Target, a lipocalin-like domain-containing protein from Tenacibaculum (possibly one domain of it): MKRVIILLFLMLGTTSLSYSQELKTLVSGKWFVDSMKIGDEKFEFSDGKNWLELSPDGRYQVMMSNKEESGTWKLIAGAKELEFDNESFEENLKIEKITETMLLVSARNKETIYTMWLKK

Starting antibody Fv, heavy and light chains: VH: EVQLQQSGPGLVKPSQTLSLTCAISGDSLTSSNSLWNWIRQSPSRGLEWLGRTYYRSRWHNDYAVSVKSRITINPDTSKNQFSLQLNSVTPEDTAVYYCARQLVYEWWTLLLIILNVWGQGTMVTVSS VL: QAVVTQPASVSGSPGQSITISCTGTSSDIGRNNYVSWYQQHPGKAPKLIIYEAGARPSGISYRFSGSKSGNTASLTISGLQAEDEANYYCSSYNGGFSFGGGTKVTVL

Predicted starting complex, target first:
Amino acid sequence: MKRVIILLFLMLGTTSLSYSQELKTLVSGKWFVDSMKIGDEKFEFSDGKNWLELSPDGRYQVMMSNKEESGTWKLIAGAKELEFDNESFEENLKIEKITETMLLVSARNKETIYTMWLKK
Amino acid sequence: EVQLQQSGPGLVKPSQTLSLTCAISGDSLTSSNSLWNWIRQSPSRGLEWLGRTYYRSRWHNDYAVSVKSRITINPDTSKNQFSLQLNSVTPEDTAVYYCARQLVYEWWTLLLIILNVWGQGTMVTVSS
Amino acid sequence: QAVVTQPASVSGSPGQSITISCTGTSSDIGRNNYVSWYQQHPGKAPKLIIYEAGARPSGISYRFSGSKSGNTASLTISGLQAEDEANYYCSSYNGGFSFGGGTKVTVL
């Protein structure tokens, strides 16, 4: 009876943590910007010089326009959002689509919507 | 989608004022990421940025030092157009004149500064 | 006045790669990543082909690539085709635009 209860508790706990951890594992890693849509305009970034690295320990690094920044991030798994510790962000990045090799995110900055396609 | 259509005379006499207009479709003069530029091109000087106008809480103008004493760029929001006036022209002002939309986007460390939509060009000859 | 320097002409045969240099100083090309490249066919307005030293607008062929090192930016056209025959201009930005003198590309 005790061993079965402990096993059920571990399975229920690991199932809930496993979903959140699986999504975090997919999101974690180094993502290269492939393209962006900014308002109605689409831009390609094919040279590998613009990237976002999301470490599993909650740190990030970003390189865009040959400028580097670092900070902390977290996954809000239920909302499929990425939150960054950066005062200039007006809203979290919404995860629109994710696979092992592709990440599609969007956010509004001022009156403009930014959509970003990233690849591993 | 965004298009710039230029109009204005192609012949101007020395000492007079060159005047051109650029009509915008598919965007607004007051768009928060857009700046409205004039550039000219001649065989002797190549491409030369002249200046711009843009709306950020109020109207702003920036002019190239080389023409600052003679240039005016004015918005007309009722017509969604902007104009170029260049005073006291000489034959050295003979060129093809372009209007162009500059975009500035800033997000994270990203800063995009681009001239991505150009008018068709207006050949202006300054001759007596 | 101070200009960004480009070679007057570059030529290549169909299928080859060519590179156009754009050389300035630490105060312009070397200062930031706001380098753009424009293609201009005769009688046409300039067309943006590279921005941010190496990014491509939508609809620009992958054969066009850009890079920057120190005070020199470079445009590379791979798999050269007849329609690539045009003038090419680089630009830098520091409050306003400064353009290179242009490079005529000839396809042999």

The site is a largely hydrophobic surface of target strands, including M36, I38, F43, V62, M64, L93 and Y114, with loops carrying F45, S65 and F89. The antibody meets it mainly through CDR-H3, with the light chain beside target F43 and S65. Numbering is sequential along each chain.

All structures and binding changes here are computed predictions, and none has been checked by experiment. Each round modifies, and is compared with, the parent sequence, meaning the best design so far.

## Round 1

Heavy R101S with heavy L112I is predicted to improve binding, and both enter the parent sequence. In CDR-H3, serine gives up arginine's marginal contact with target E41, while isoleucine rests on target F43 where leucine lay against F45. Heavy W108 also gains contacts with target Y60 and E69. Neither substitution can be credited alone.

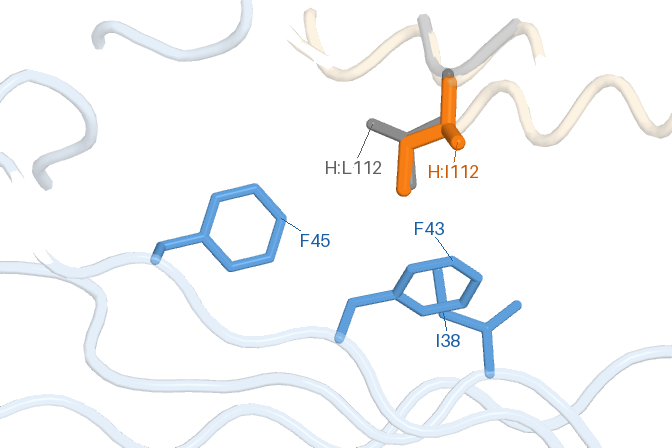
Heavy L112I near target I38, F43 and F45, with the old side chain gray, the new one orange and target residues blue. Dashes in these pictures mark polar contacts in a single prediction; only those that persist from model to model count as bonds in the text.

## Round 2

With heavy I112F, predicted affinity is much lower. Isoleucine sits against target F43, but the phenylalanine variant cannot be placed reliably. The ring may be too bulky, though no contacts are available to show this.

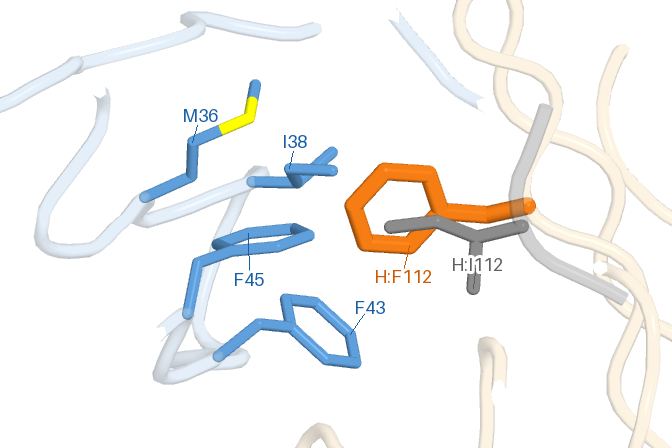
Heavy I112F near target M36, I38, F43 and F45.

## Round 3

Heavy S31N with heavy S101R is superior by the computed score, and both are kept. Position 31, in CDR-H1, makes no lasting target contact before or after. The restored arginine forms a salt bridge with target E41, which serine cannot do. That is a plausible source of the gain, although the pair is not separated.

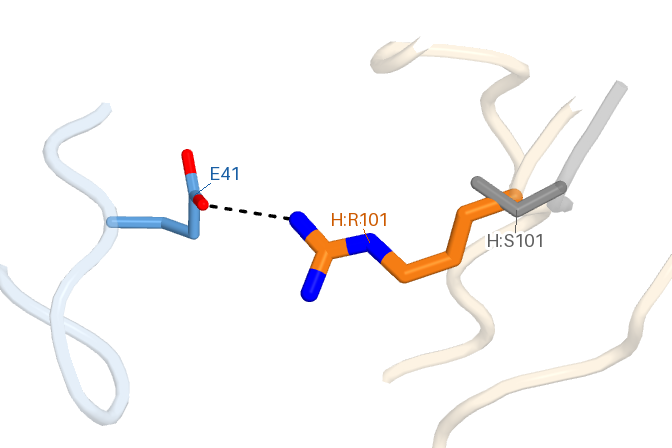
Heavy S101R beside target E41.

## Round 4

Heavy L111P with heavy I112F is predicted to impair binding severely. In the parent sequence, heavy L111 hydrogen-bonds through its backbone to target S65 and heavy I112 touches target F43. The variant's placement is too uncertain to read new contacts.

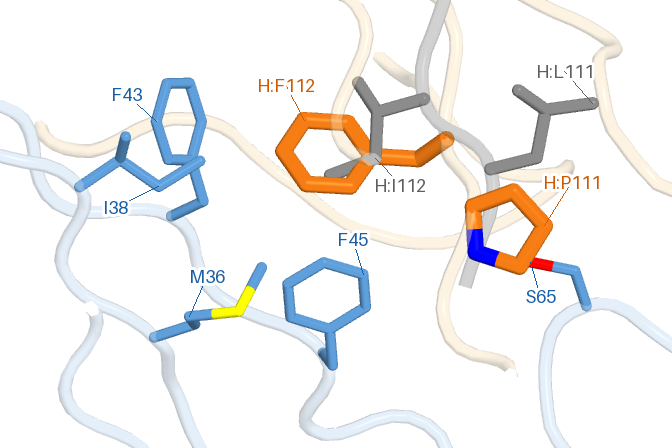
Heavy L111P and I112F near target M36, I38, F43, F45 and S65.

## Round 5

Light Y51I gives higher predicted affinity and joins the parent sequence. This framework position lies against target F43 as either residue. Around it, heavy I112 gains target I38, heavy Y105 trades target F43 for T112, and heavy W107 trades target M36 for A107. The smaller hydrophobic side chain may let CDR-H3 settle more comfortably.

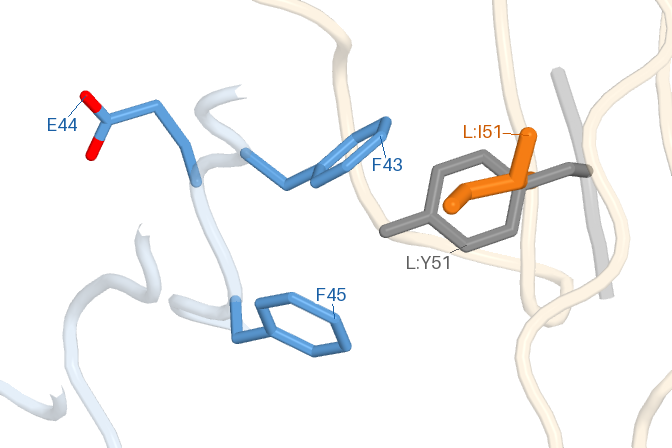
Light Y51I near target F43, E44 and F45.

## Round 6

Heavy T109G with heavy I112F is inferior by the computed score. Threonine hydrogen-bonds to the backbone of target M64 and K67 and rests against K67 and E69, whereas glycine only grazes S88. Heavy F112 contacts target M36 in place of I38.

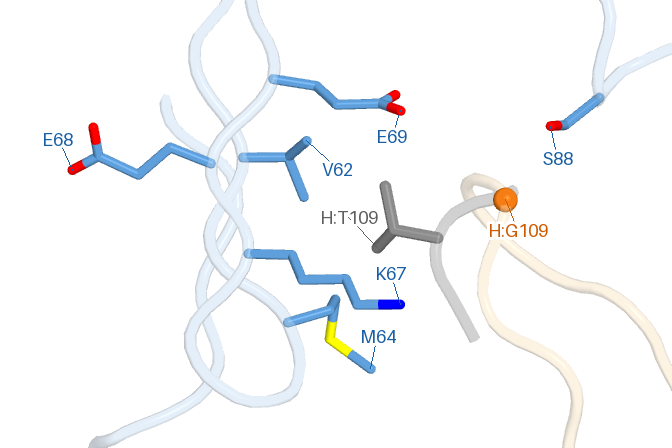
Heavy T109G near target V62, M64, K67, E69 and S88.

## Round 7

Heavy L111P with heavy I112F, now on the updated parent sequence, again has much lower predicted affinity. Proline, which has no backbone NH and constrains the loop, loses the hydrogen bond to target S65. Heavy F112 leaves target I38 for M36, F45 and S65, and heavy W108 loses its bond to target E69.

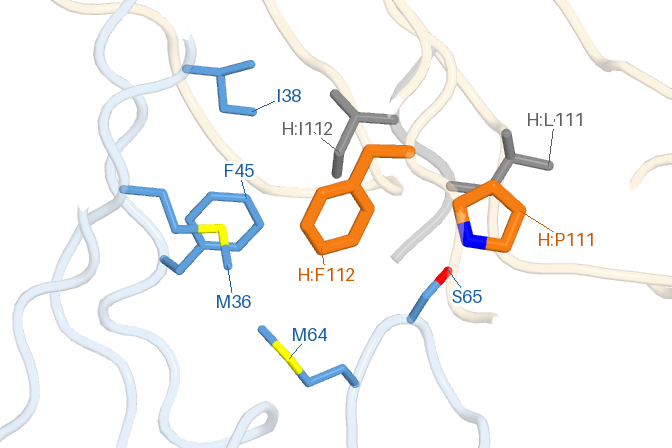
Heavy L111P and I112F near target M36, I38, F45, M64 and S65.

## Round 8

Heavy Y105F with heavy L111P is predicted to impair binding. Without its hydroxyl, the CDR-H3 ring keeps target I38 and Y114 but exchanges T112 for M36 and N109. Proline again loses the bond to target S65. The antibody also shifts on the target, making blame hard to assign.

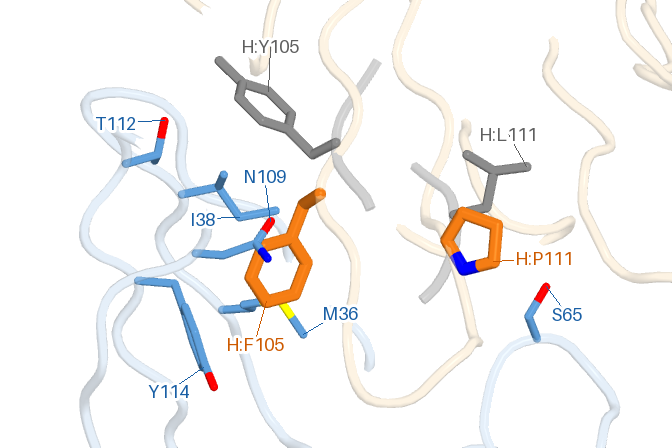
Heavy Y105F and L111P near target M36, I38, S65, N109, T112 and Y114.

## Round 9

Heavy T109G alone lowers predicted affinity. The hydrogen bonds to the backbone of target M64 and K67 disappear, leaving faint contact with K67 and S88. Neighboring heavy W108 loses target Y60 and E69, suggesting that threonine both anchors the loop and helps seat the tryptophan.

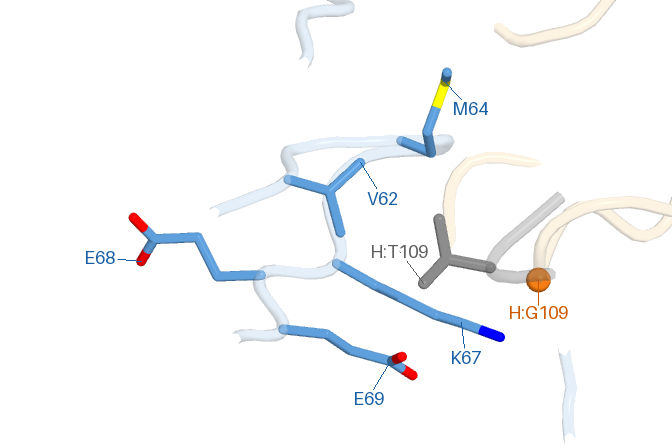
Heavy T109G near target V62, M64, K67, E68 and E69.

## Round 10

Heavy Y105F with heavy I112F is inferior by the computed score. Heavy F105 again trades target T112 for M36 and N109, while heavy F112 moves from target I38 to M36 and F45. Both rings now meet target M36 and may crowd each other. Y105F is never tested alone, so its own cost is unknown.

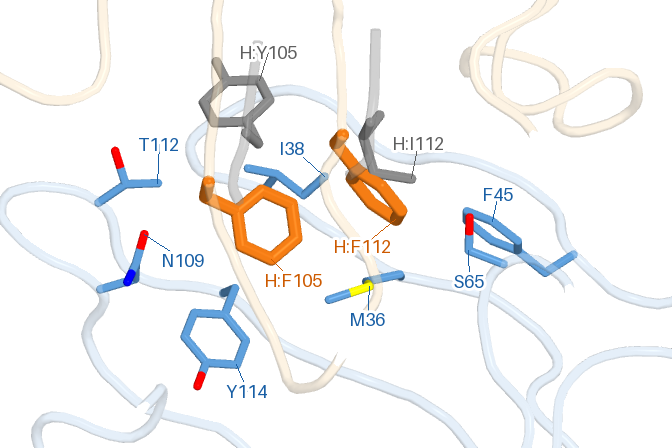
Heavy Y105F and I112F near target M36, I38, F45, N109, T112 and Y114.

## Round 11

For heavy W108A with light N33E, predicted affinity is far lower. Tryptophan fills a pocket of target L52, Y60, V62, M64, F84, F89 and L93 and hydrogen-bonds to E69; alanine reaches only F89. In CDR-L1, glutamate keeps asparagine's contacts with target S65 and N66. The emptied pocket is the likelier cause, though it is not isolated.

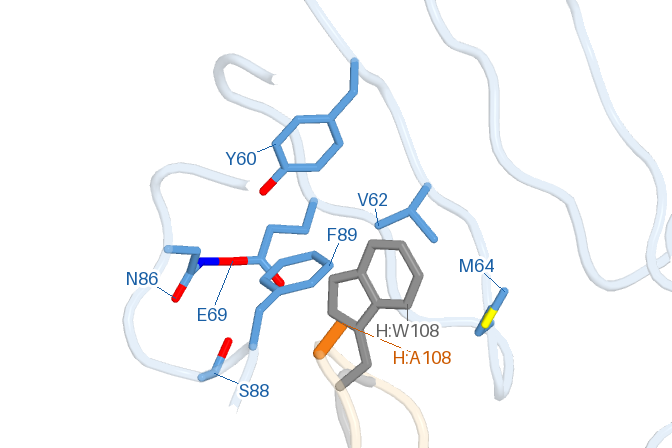
Heavy W108A near target Y60, V62, M64, E69 and F89.

## Round 12

Heavy N33S is predicted to impair binding sharply. This CDR-H1 asparagine only brushes target T112, while serine hydrogen-bonds to T112 and Y114. However, heavy E106 loses its backbone bond to target N109, and heavy W107 changes partners. The new bonds may come at the expense of CDR-H3's fit, but the contacts do not explain so large a drop.

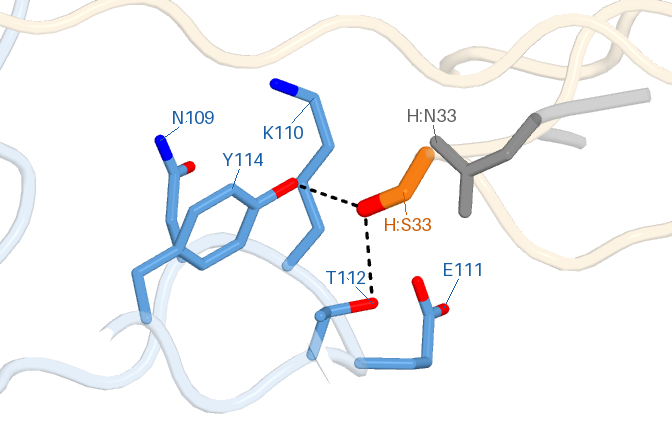
Heavy N33S near target N109, T112 and Y114.

## Round 13

Heavy I112T is far inferior by the computed score. Isoleucine lies against target I38, which threonine scarcely reaches, and heavy W107 loses target A107. Threonine keeps the branched shape but is smaller and polar. Together with the phenylalanine results, this suggests a position that needs a nonpolar side chain of intermediate size.

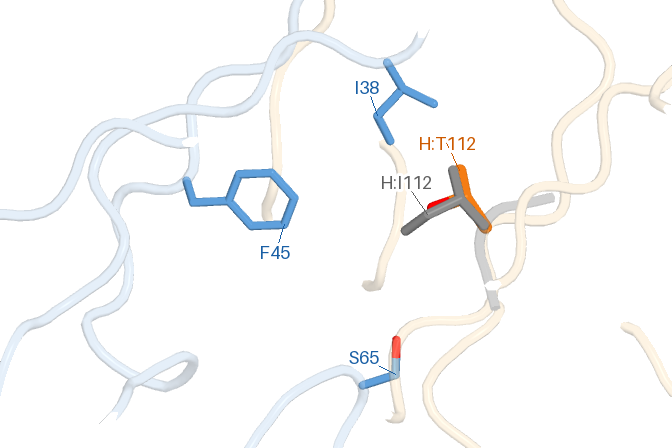
Heavy I112T near target I38, F45 and S65.

## Round 14

Predicted affinity is lower with light N33D. Asparagine touches target S65 and N66; aspartate gives up N66 but adds a salt bridge to K49 and a backbone hydrogen bond with S65. Meanwhile heavy E106 loses its bond to target N109, and heavy W107 loses contact there too. The peripheral charge pair apparently fails to repay those losses.

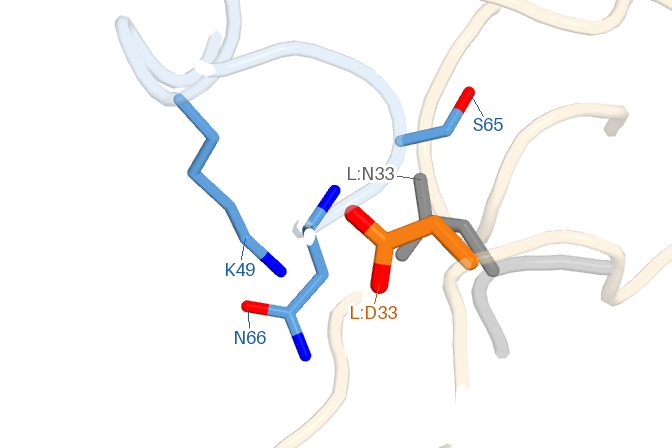
Light N33D near target K49, S65 and N66.

## Round 15

Heavy L35A with heavy I112F is predicted to impair binding greatly. Position 35, in CDR-H1, has no persistent target contact as either residue, so any effect is probably indirect. Heavy F112 keeps target I38 and adds M36, F43 and F45, but heavy E106 loses its bond to target N109. Wider contact need not mean better fit.

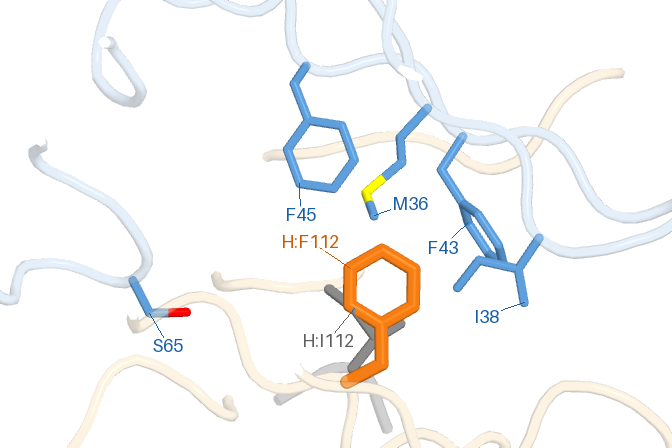
Heavy I112F near target M36, I38, F43 and F45.

## Round 16

Heavy T109W with heavy L110H gives much lower predicted affinity. Tryptophan spreads over target V62, M64, K67, E69 and F89 but loses threonine's hydrogen bonds. The more polar histidine abandons leucine's partners, target M36 and M64, for S65. Heavy W108 loses target L52 and Y60, suggesting that the pair lifts it partly from its pocket.

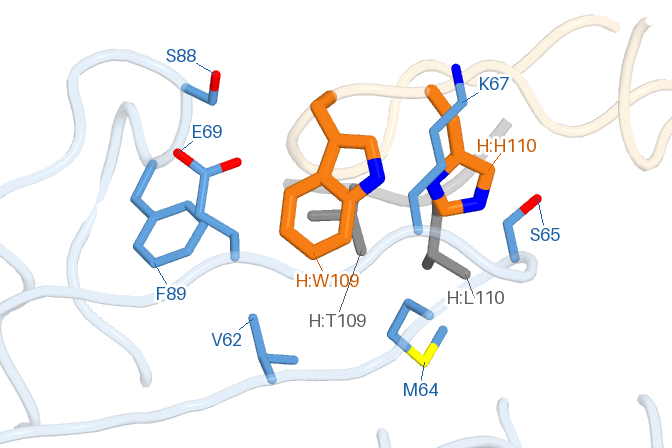
Heavy T109W and L110H near target V62, M64, S65, K67, E69 and F89.

## Round 17

Heavy E106G with light S58V is inferior by the computed score. Glycine in CDR-H3 keeps the backbone bonds to target N109 and Y114, and valine in CDR-L2 keeps serine's backbone bond and contact with target K42. These contacts do not explain the decline. Glycine may loosen the loop, since heavy I112 loses target I38.

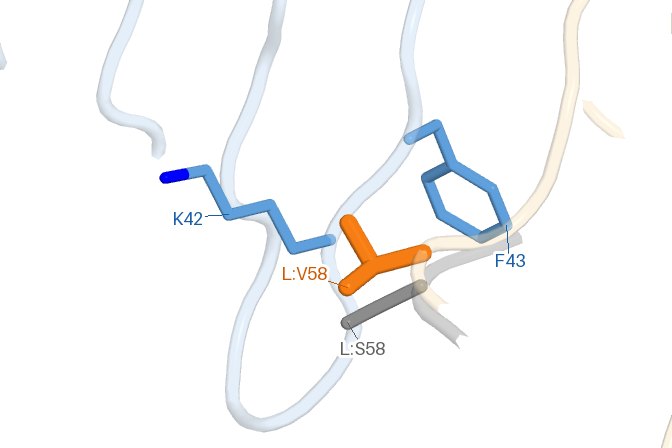
Light S58V beside target K42 and F43.

## What this target wants

The best design is the parent sequence from round 5, carrying heavy S31N, heavy L112I and light Y51I, with heavy R101 restored. Its predicted affinity is much higher than the starting antibody's, and its interface is modelled with confidence.

Final sequence: VH: EVQLQQSGPGLVKPSQTLSLTCAISGDSLTNSNSLWNWIRQSPSRGLEWLGRTYYRSRWHNDYAVSVKSRITINPDTSKNQFSLQLNSVTPEDTAVYYCARQLVYEWWTLLIIILNVWGQGTMVTVSS VL: QAVVTQPASVSGSPGQSITISCTGTSSDIGRNNYVSWYQQHPGKAPKLIIIEAGARPSGISYRFSGSKSGNTASLTISGLQAEDEANYYCSSYNGGFSFGGGTKVTVL

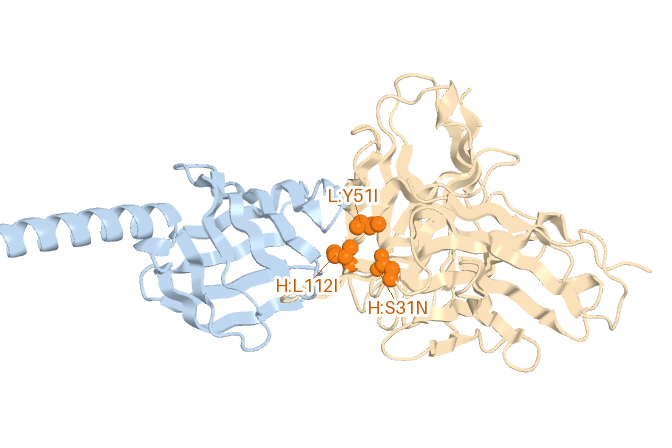
The final complex, with the target pale blue, the antibody pale orange and side chains that differ from the start shown as orange spheres.

The predictions favor a CDR-H3 that lays large aromatics into the target's hydrophobic surface: heavy W108 in the pocket around target V62, F84 and F89, heavy W107 against target L93, Y114 and M116, and heavy Y105 against target I38 and Y114. Beside them, they favor a small hydrogen-bonding threonine at heavy 109 and medium aliphatic side chains at heavy 110, on target M36 and M64, and heavy 112, on target I38. Target F43 is covered by heavy I114 and light 51, where isoleucine is preferred to tyrosine.

Backbone hydrogen bonds hold the edges: heavy E106 to target N109 and Y114, heavy L111 to target S65, and light R56 and S58 to target E44 and K42. The round 3 salt bridge is not among the final contacts.

The predictions argue against phenylalanine or threonine at heavy 112, glycine at heavy 109, serine at heavy 33 and aspartate at light 33. Proline at heavy 111, alanine at heavy 108, and tryptophan at heavy 109 with histidine at heavy 110 also look unfavorable, though they appear only in paired substitutions. A new peripheral polar contact is not expected to help if it disturbs the seating of CDR-H3.